User: The target is NERD domain-containing protein from Pseudoclavibacter sp. AY1F1, possibly a single domain of it.
Target sequence: MIVQGRSMLLLDLKYYASGDVTWFSPDGDYLLCRDNPTGREIGSPRRMSRNMKMAHSRFKALFPDHDVRAYVVLIPTNAGLGEIARGTAWPGHVPLVGLPDILDVLRATPQSYAENATDAELRTLLNG
Starting nanobody, numbered straight along the chain: EVQLVESGGGLVQAGGSLRLSCVASGIIVSDHVLAWYRQPPGNERDWVATIADDVIEYADSVKGRFTVSRDNAKNTLYLQMNSLEPEDTATYYCWDLENVIWGQGTLVTVSS

In silico complex, binder last:
């Protein structure tokens, strides 16, 4: 989680094999990977759980004055991110993004917000 | 389905003014943190401004010249650009920080 003033970014980091691949979900329940050179699905389907949406809802309820945003972030274990098919999202419309997207989010996140949560309060929530 | 459509770009003389529009569907602009980005030709995207509730922040390079506003009835975000300079030449994008969706953008060219 990243906190900047009234902004809270909840990040679920997924360390997946990468390369010249496309990540997609035809059913919204499982994330699939297609090898672009061969066109074949590779690896095992990965269940797309509701955990991040539930965490997002909990933090919004606890911090109603905060701008709480949630992301699933694809971190490649090899060089290259591959492609994420447009509209690929976890349950509750939590977007699947790459690290460059998170850097753009951080760059645009307001820094002049009055701080409403302390490090101590946030550590209590994260450890509780 | 979230969609952001930028318009209002064009060719303008240095010192001139231009207003960009970003029409949103699938979200309510007053409920989201929205930003303007720009991409000069051959360069990376650069942050311009962010609006969140009653807070608006600007990049130093545009502060005092650019103004962000909303029209909630039209679900539209605006970027008013005054005292334009050739270095403001770029494709301008409206961006929703929650959905991470980029539109096609609108090209602004500032001639000297």
């Amino acid at each position: 989680m990243i906190v900047q003033g009234r902004s809270m970014l909840l990040l679920d980091l997924k360390y997946y094999a990468s390369g010249d691949v496309t990540w997609f979900s035809p059913d919204g329940d499982y994330l699939l990977c297609r090898d672009n050179p061969t066109g074949r699905e590779i690896g095992s389907p990965r269940r797309m759980s509701r955990n991040m949406k539930m965490a997002h809802s909990r933090f919004k309820a606890l911090f109603p004055d905060h701008d709480v945003r949630a992301y699933v972030v694809l971190i490649p274990t090899n060089a290259g991110l591959g492609e994420i098919a447009r509209g690929t999202a976890w349950p509750g419309h939590v977007p699947l993004v790459g690290l460059p997207d998170i850097l753009d989010v951080l760059r645009a996140t307001p820094q002049s917000y009055a701080e409403n949560a302390t490090d101590a309060e946030l550590r209590t929530l994260l450890n509780g | 389905e979230v969609q952001l459509v930028e318009s209002g770009g064009g060719l303008v003389q240095a010192g001139g003014s231009l207003r960009l529009s970003c029409v949103a569907s699938g979200i309510i602009v007053s409920d989201h943190v929205l930003a303007w980005y720009r991409q000069p030709p051959g360069n990376e995207r650069d942050w311009v401004a962010t609006i969140a509730d009653d807070v608006i922040e600007y990049a130093d390079s545009v502060k005092g010249r650019f103004t962000v506003s909303r029209d909630n009835a039209k679900n539209t975000l605006y970027l008013q650009m005054n005292s334009l300079e050739p270095e403001d030449t770029a494709t301008y994008y409206c961006w929703d920080l929650e959905n991470v969706i980029w539109g096609q953008g609108t090209l602004v060219t500032v001639s000297s």
Structures and outcomes alike are computed here, not measured. The starting design is the current lead. Could D53L, in CDR2, weaken its predicted interaction with the target?

Expert: Yes, the swap is predicted to weaken it by a large margin, so the starting design stays the current lead. Binder Asp53 forms a salt bridge with target Arg6. Leucine has no charge to offer that arginine, which may be part of the loss. The variant has no dependable modelled pose, so its own contacts can't be read.

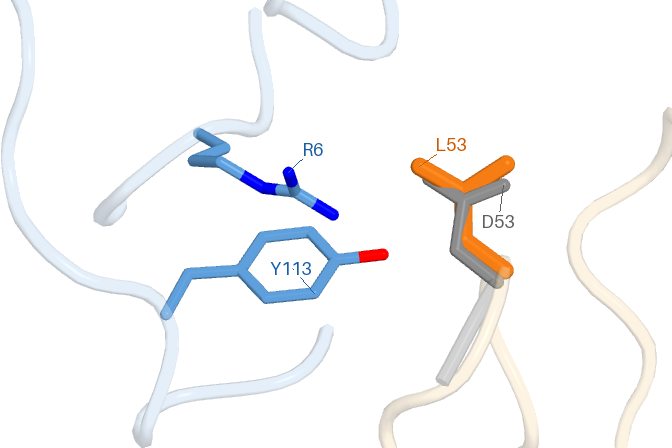
D53L in close-up, with the old side chain gray, the new one orange and target residues Arg6 and Tyr113 blue, the variant being laid onto the earlier design's pose. Dashes in these pictures mark polar contacts in a single prediction; a bond that most other predictions lack is treated as absent in the text.

User: Evaluate how T50A/E57D, both in CDR2, affects the binder compared with the current lead.

Expert: It probably underperforms the lead, and by a lot, so neither swap is kept. In the lead, the Thr50 side chain hydrogen-bonds to the backbone of target Ala108 and also touches Ala108 and Pro110. Glu57 lies along target Pro110, Gln111 and Ser112, with hydrogen bonds to the last two. Alanine loses threonine's hydroxyl, and aspartate keeps the charge on a shorter side chain, so either change could cost hydrogen bonds. The swaps came together, so the blame can't be divided.

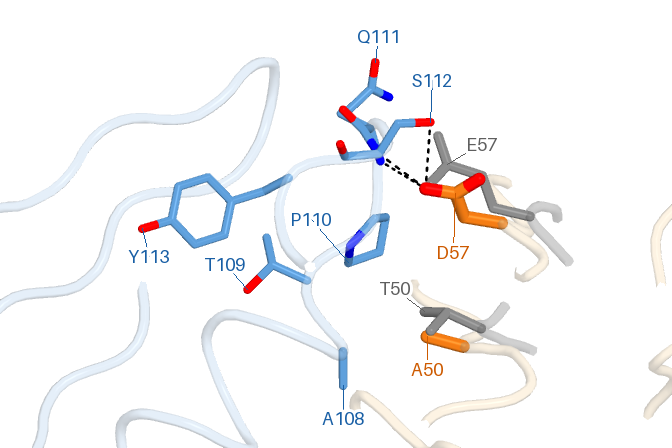
T50A/E57D in close-up, with target residues Ala108, Pro110, Gln111 and Ser112 among those drawn.

User: Would the L97F/E98Q variant, with two neighboring changes in CDR3, hurt the binder's predicted grip on the target?

Expert: Yes, the prediction is much weaker binding, and the lead is unchanged. Leu97 rests against target Arg69 and Ala108, and its backbone hydrogen-bonds to target Tyr71. Glu98 lies against Arg69. Phenylalanine is bulkier than leucine and may not fit beside Ala108, while glutamine gives up a negative charge near Arg69. This trial alone can't say which swap matters more.

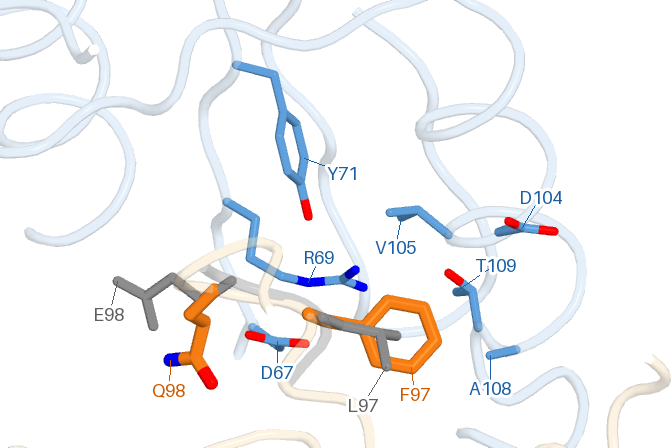
L97F/E98Q in close-up, laid onto the earlier design's pose, with target residues Arg69, Tyr71 and Ala108 among those drawn.

User: Could I56T/E98N, one swap in CDR2 and one in CDR3, weaken the predicted interaction?

Expert: Unlikely; it is predicted to strengthen it, and both swaps carry forward into a new current lead. Residue 56 has no steady target contact before or after. Residue 98 stays against target Arg69, now as a shorter, uncharged asparagine. Elsewhere, binder Asp46 gains a salt bridge with target Arg107, while Thr50 loses its packing on Ala108 and Ala52 loses a backbone hydrogen bond to Tyr113. The new salt bridge may help, but the trial doesn't show which swap brings the gain.

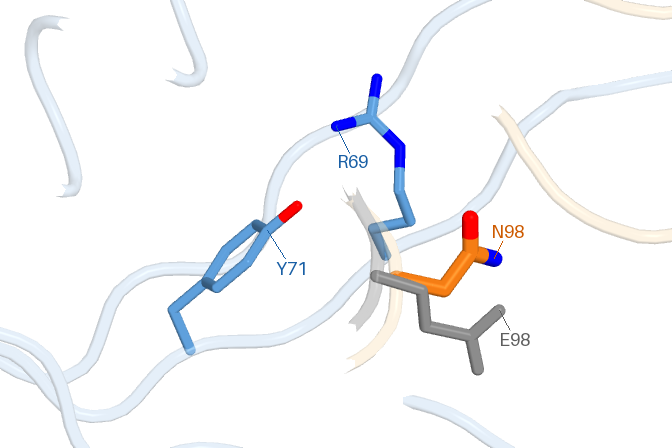
E98N from the I56T/E98N pair in close-up, with target residues Arg69 and Tyr71.

User: Evaluate D53L again, this time against the new current lead.

Expert: It probably underperforms the lead by a wide margin, so Asp53 stays. In this lead's modelled pose, Asp53 only grazes target Arg6 and Tyr113, so there is no firm salt bridge to lose. The contacts therefore don't explain the size of the drop, and the variant's own pose is too uncertain to help.

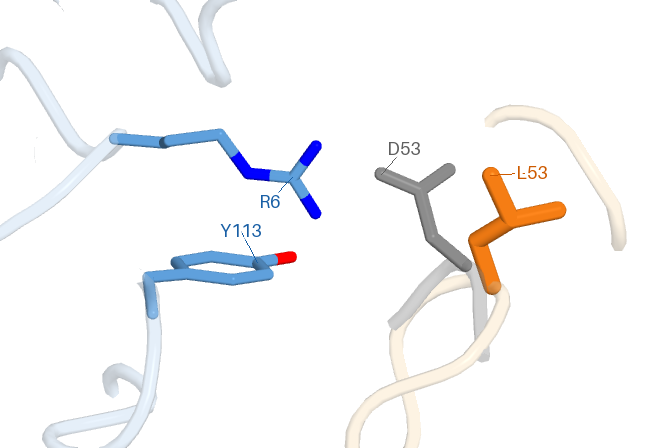
D53L in close-up, laid onto the earlier design's pose, with target residues Arg6 and Tyr113.

User: Would A35I/L97P, in CDR1 and CDR3, hurt the binder's predicted grip?

Expert: Yes, it is predicted to weaken binding badly, and the lead stands. Ala35 makes only slight contact with target Ala108. Leu97 does more, resting on target Arg69, Val105 and Ala108 while its backbone hydrogen-bonds to Tyr71. Isoleucine is much larger than alanine, and proline makes the backbone more rigid, so either might disturb the fit. As a pair, they can't be told apart.

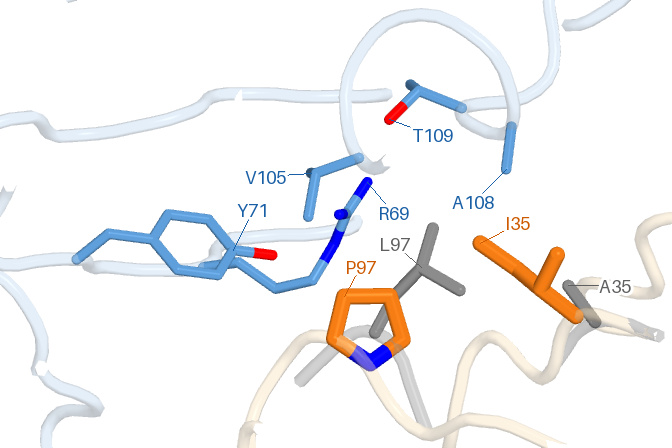
A35I/L97P in close-up, laid onto the earlier design's pose, with target residues Arg69, Tyr71, Val105 and Ala108 among those drawn.

User: Could L97F on its own weaken the predicted interaction?

Expert: Yes, it likely weakens it a great deal, and Leu97 is retained. With no partner swap, this result belongs to phenylalanine in the current lead. The leucine it replaces sits against target Arg69, Val105 and Ala108. A larger aromatic ring is probably too bulky there, though the variant's pose is too unsure to show a clash.

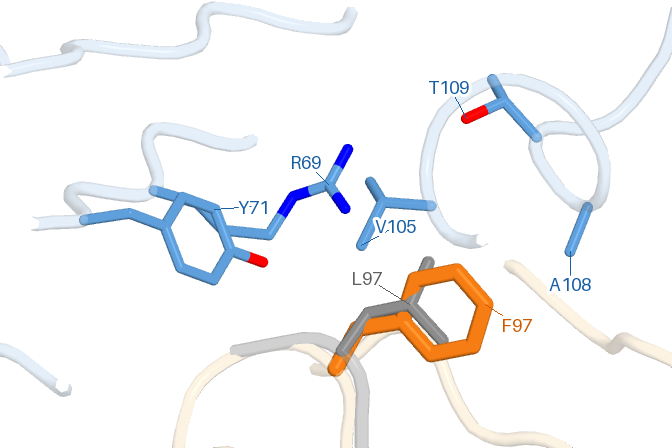
L97F in close-up, with target residues Arg69, Tyr71, Val105 and Ala108 among those drawn.

User: Evaluate how I101M, near the end of CDR3, compares with the current lead.

Expert: It probably matches the lead, which stays as it was. Neither isoleucine nor methionine makes a steady contact with the target at position 101. Both are uncharged, greasy side chains, so a small predicted effect is unsurprising.

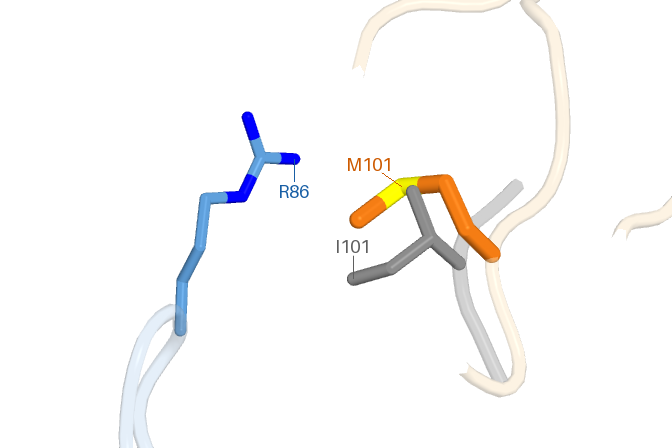
I101M in close-up, with target residue Arg86.

User: Would L97V hurt the binder's predicted grip on the target?

Expert: No, it is predicted to improve it, so Val97 joins the current lead. The backbone hydrogen bond to target Tyr71 survives, as does the packing on Val105 and Ala108, while the contact with Arg69 goes. Nearby, binder Trp95 now reaches Ala108 and Tyr37 no longer does. Valine is smaller than leucine but still greasy, which may let CDR3 settle more comfortably against Val105 and Ala108.

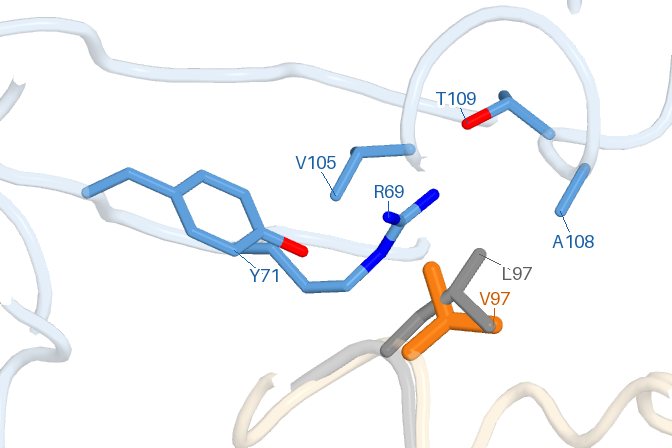
L97V in close-up, with target residues Arg69, Tyr71, Val105 and Ala108 among those drawn.

User: Could A52G/V55E, both in CDR2, weaken the predicted interaction?

Expert: Yes, it likely weakens it severely, and neither swap is kept. Ala52 brushes target Pro110 and Tyr113, and Val55 packs on Tyr113. Glutamate puts a charge where a greasy side chain met an aromatic ring, a plausible source of trouble. Glycine also removes alanine's small side chain, and the pairing leaves each swap's share unknown.

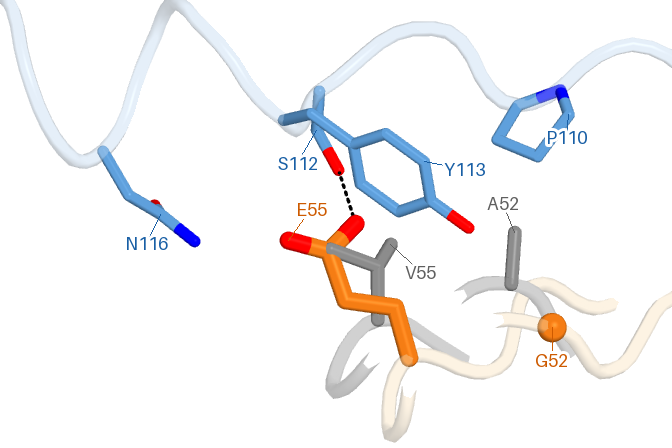
A52G/V55E in close-up, with target residues Pro110 and Tyr113 among those drawn.

User: Evaluate D53L once more, now that the current lead carries Val97.

Expert: This time it probably outperforms the lead, so Leu53 is carried forward. Asp53 has a salt bridge with target Arg6 in this lead, and the swap gives that up. In exchange, Leu53 packs on target Arg6, Asp67 and Tyr113, while Ala52 and Val55 both gain packing on Pro110. That broader greasy contact may outweigh the lost charge pair. L97V is the only sequence difference between this background and the previous one tested with D53L, so the effect appears to depend on context. The contacts don't show how residue 97 would reverse it, which calls for some caution.

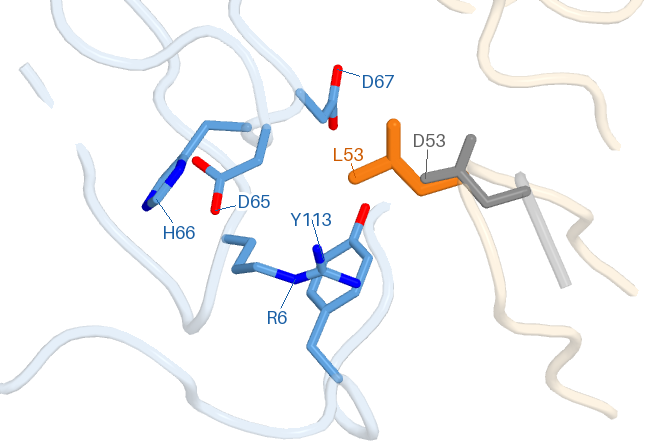
D53L in close-up in the Val97 background, with target residues Arg6, Asp67 and Tyr113 among those drawn.

User: Would V33I, in CDR1, hurt the binder's predicted grip?

Expert: Yes, much weaker binding is predicted, and Val33 stays. It packs on target Arg69. Isoleucine is just as greasy but slightly larger, so a tight fit is the likeliest explanation. The variant's uncertain pose can't confirm it.

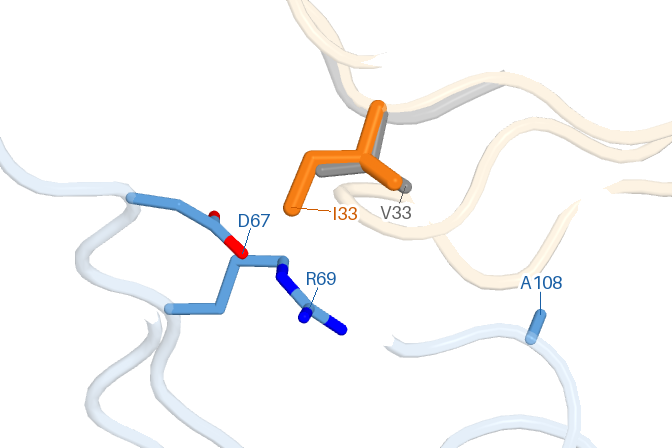
V33I in close-up, laid onto the earlier design's pose, with target residues Asp67, Arg69 and Ala108.

User: Could V97Y weaken the predicted interaction?

Expert: Yes, it likely weakens it by a large margin, and the lead keeps Val97. That valine packs on target Val105 and Ala108, and its backbone hydrogen-bonds to Tyr71. Tyrosine is far larger and carries a polar hydroxyl, so it probably suits this small, greasy spot poorly. Phenylalanine's result here points the same way on size.

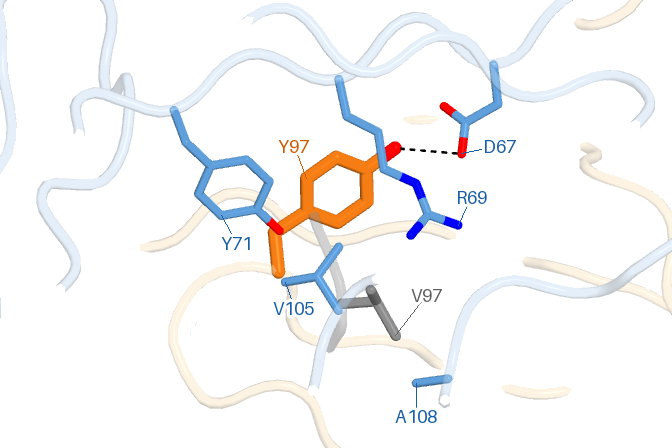
V97Y in close-up, with target residues Tyr71, Val105 and Ala108 among those drawn.

User: Evaluate how A52L/N99D, in CDR2 and CDR3, compares with the current lead.

Expert: It probably underperforms the lead by far, so both original residues remain. Ala52 packs on target Pro110, and Asn99 comes only loosely near target His93 and Pro95. Leucine may be too bulky at 52, and aspartate adds a negative charge at 99. Because the two were changed together, neither explanation is isolated.

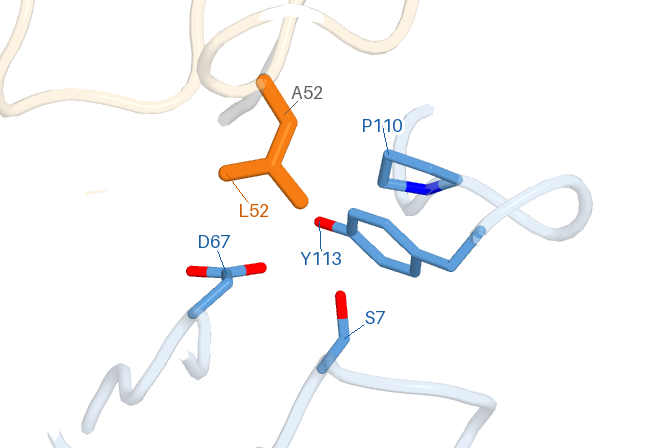
A52L from the A52L/N99D pair in close-up, laid onto the earlier design's pose, with target residues Pro110 and Tyr113 among those drawn.

User: Would L53I/N98D, again spanning CDR2 and CDR3, hurt the binder's predicted grip?

Expert: Yes, it is predicted to weaken binding greatly, and the lead is unchanged. Leu53 packs on target Arg6, Asp67 and Tyr113, but Ile53 keeps no steady contact with any of them. Asp98 still touches target Arg69, yet its negative charge lies close to target Asp67, which likely repels it. Ala52 also loses Pro110, and Val97 loses Ala108. Both swaps could contribute, in unknown shares.

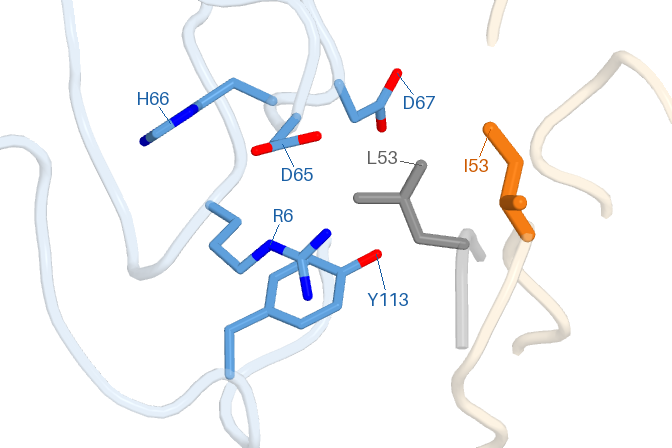
L53I from the L53I/N98D pair in close-up, with target residues Arg6, Asp67 and Tyr113 among those drawn.

User: Could N98Q alone weaken the predicted interaction?

Expert: Yes, it likely weakens it substantially, so Asn98 stays. Asparagine packs on target Arg69. Glutamine has the same kind of polar, uncharged group on a longer side chain, so length is the likely problem, although no reliable pose shows how.

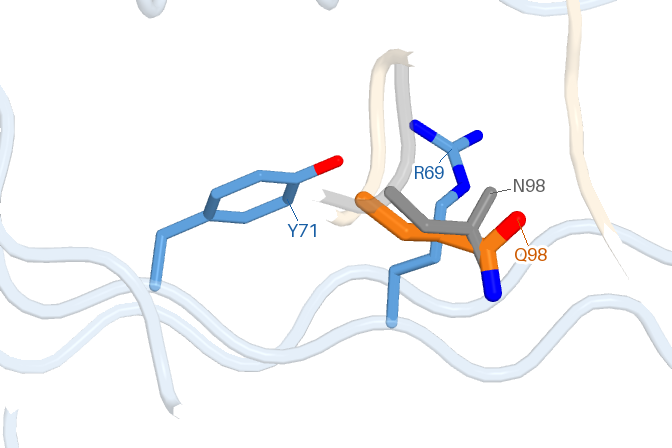
N98Q in close-up, laid onto the earlier design's pose, with target residues Arg69 and Tyr71.

User: Which design leads at the end, and how does it compare with the start?

Expert: The overall best is the current lead carrying D53L, I56T, L97V and E98N, and it is predicted to be far better than the start.
Final design: EVQLVESGGGLVQAGGSLRLSCVASGIIVSDHVLAWYRQPPGNERDWVATIALDVTEYADSVKGRFTVSRDNAKNTLYLQMNSLEPEDTATYYCWDVNNVIWGQGTLVTVSS

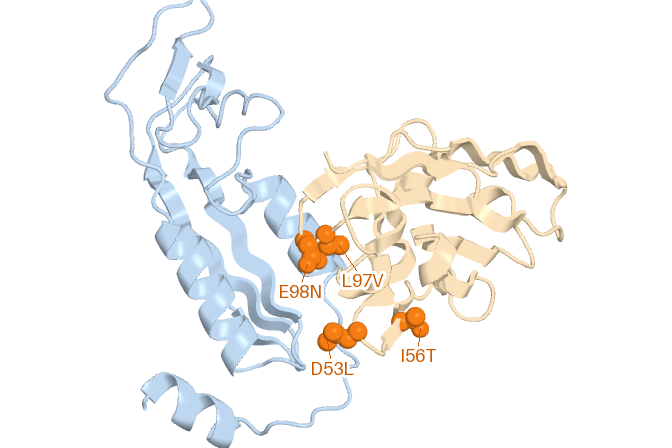
The whole final complex, with the target pale blue, the binder pale orange and the side chains that differ from the start shown as orange spheres.

User: So what does this target want from a binder?

Expert: The predictions favor a compact, greasy CDR3 contact at position 97. Valine does best there against target Val105 and Ala108, leucine is workable, and the aromatic residues phenylalanine and tyrosine each fare badly alone. Proline also fails, but only alongside A35I. Next door, position 98 favors a short, uncharged asparagine against Arg69. Glutamine alone is much worse, while the evidence against aspartate, and for asparagine over glutamate, comes from paired swaps. Trp95 and Val100 add greasy contacts around Asp104, Val105 and Tyr71, though neither was varied.

In CDR2, leucine at 53 suits the patch formed by Arg6, Asp67 and Tyr113, but only in the Val97 background; the same swap is predicted to do harm in both earlier ones. Asp54 still offers Arg6 a salt bridge in the final model. Position 52 seems to want a small alanine and position 55 a greasy valine, while Thr50 and Glu57 supply hydrogen bonds to Ala108, Gln111 and Ser112. All four of those readings rest on paired swaps, so they are tentative.

In CDR1, valine at 33 fits against Arg69, and even isoleucine is predicted to be much worse. Position 101 has no steady contact and tolerates methionine. Overall, the predictions advise against extra bulk at 33 and 97, a longer side chain at 98, and, less certainly, new negative charge near Asp67 or Tyr113. They also suggest retesting a swap when its surroundings change, as position 53 shows.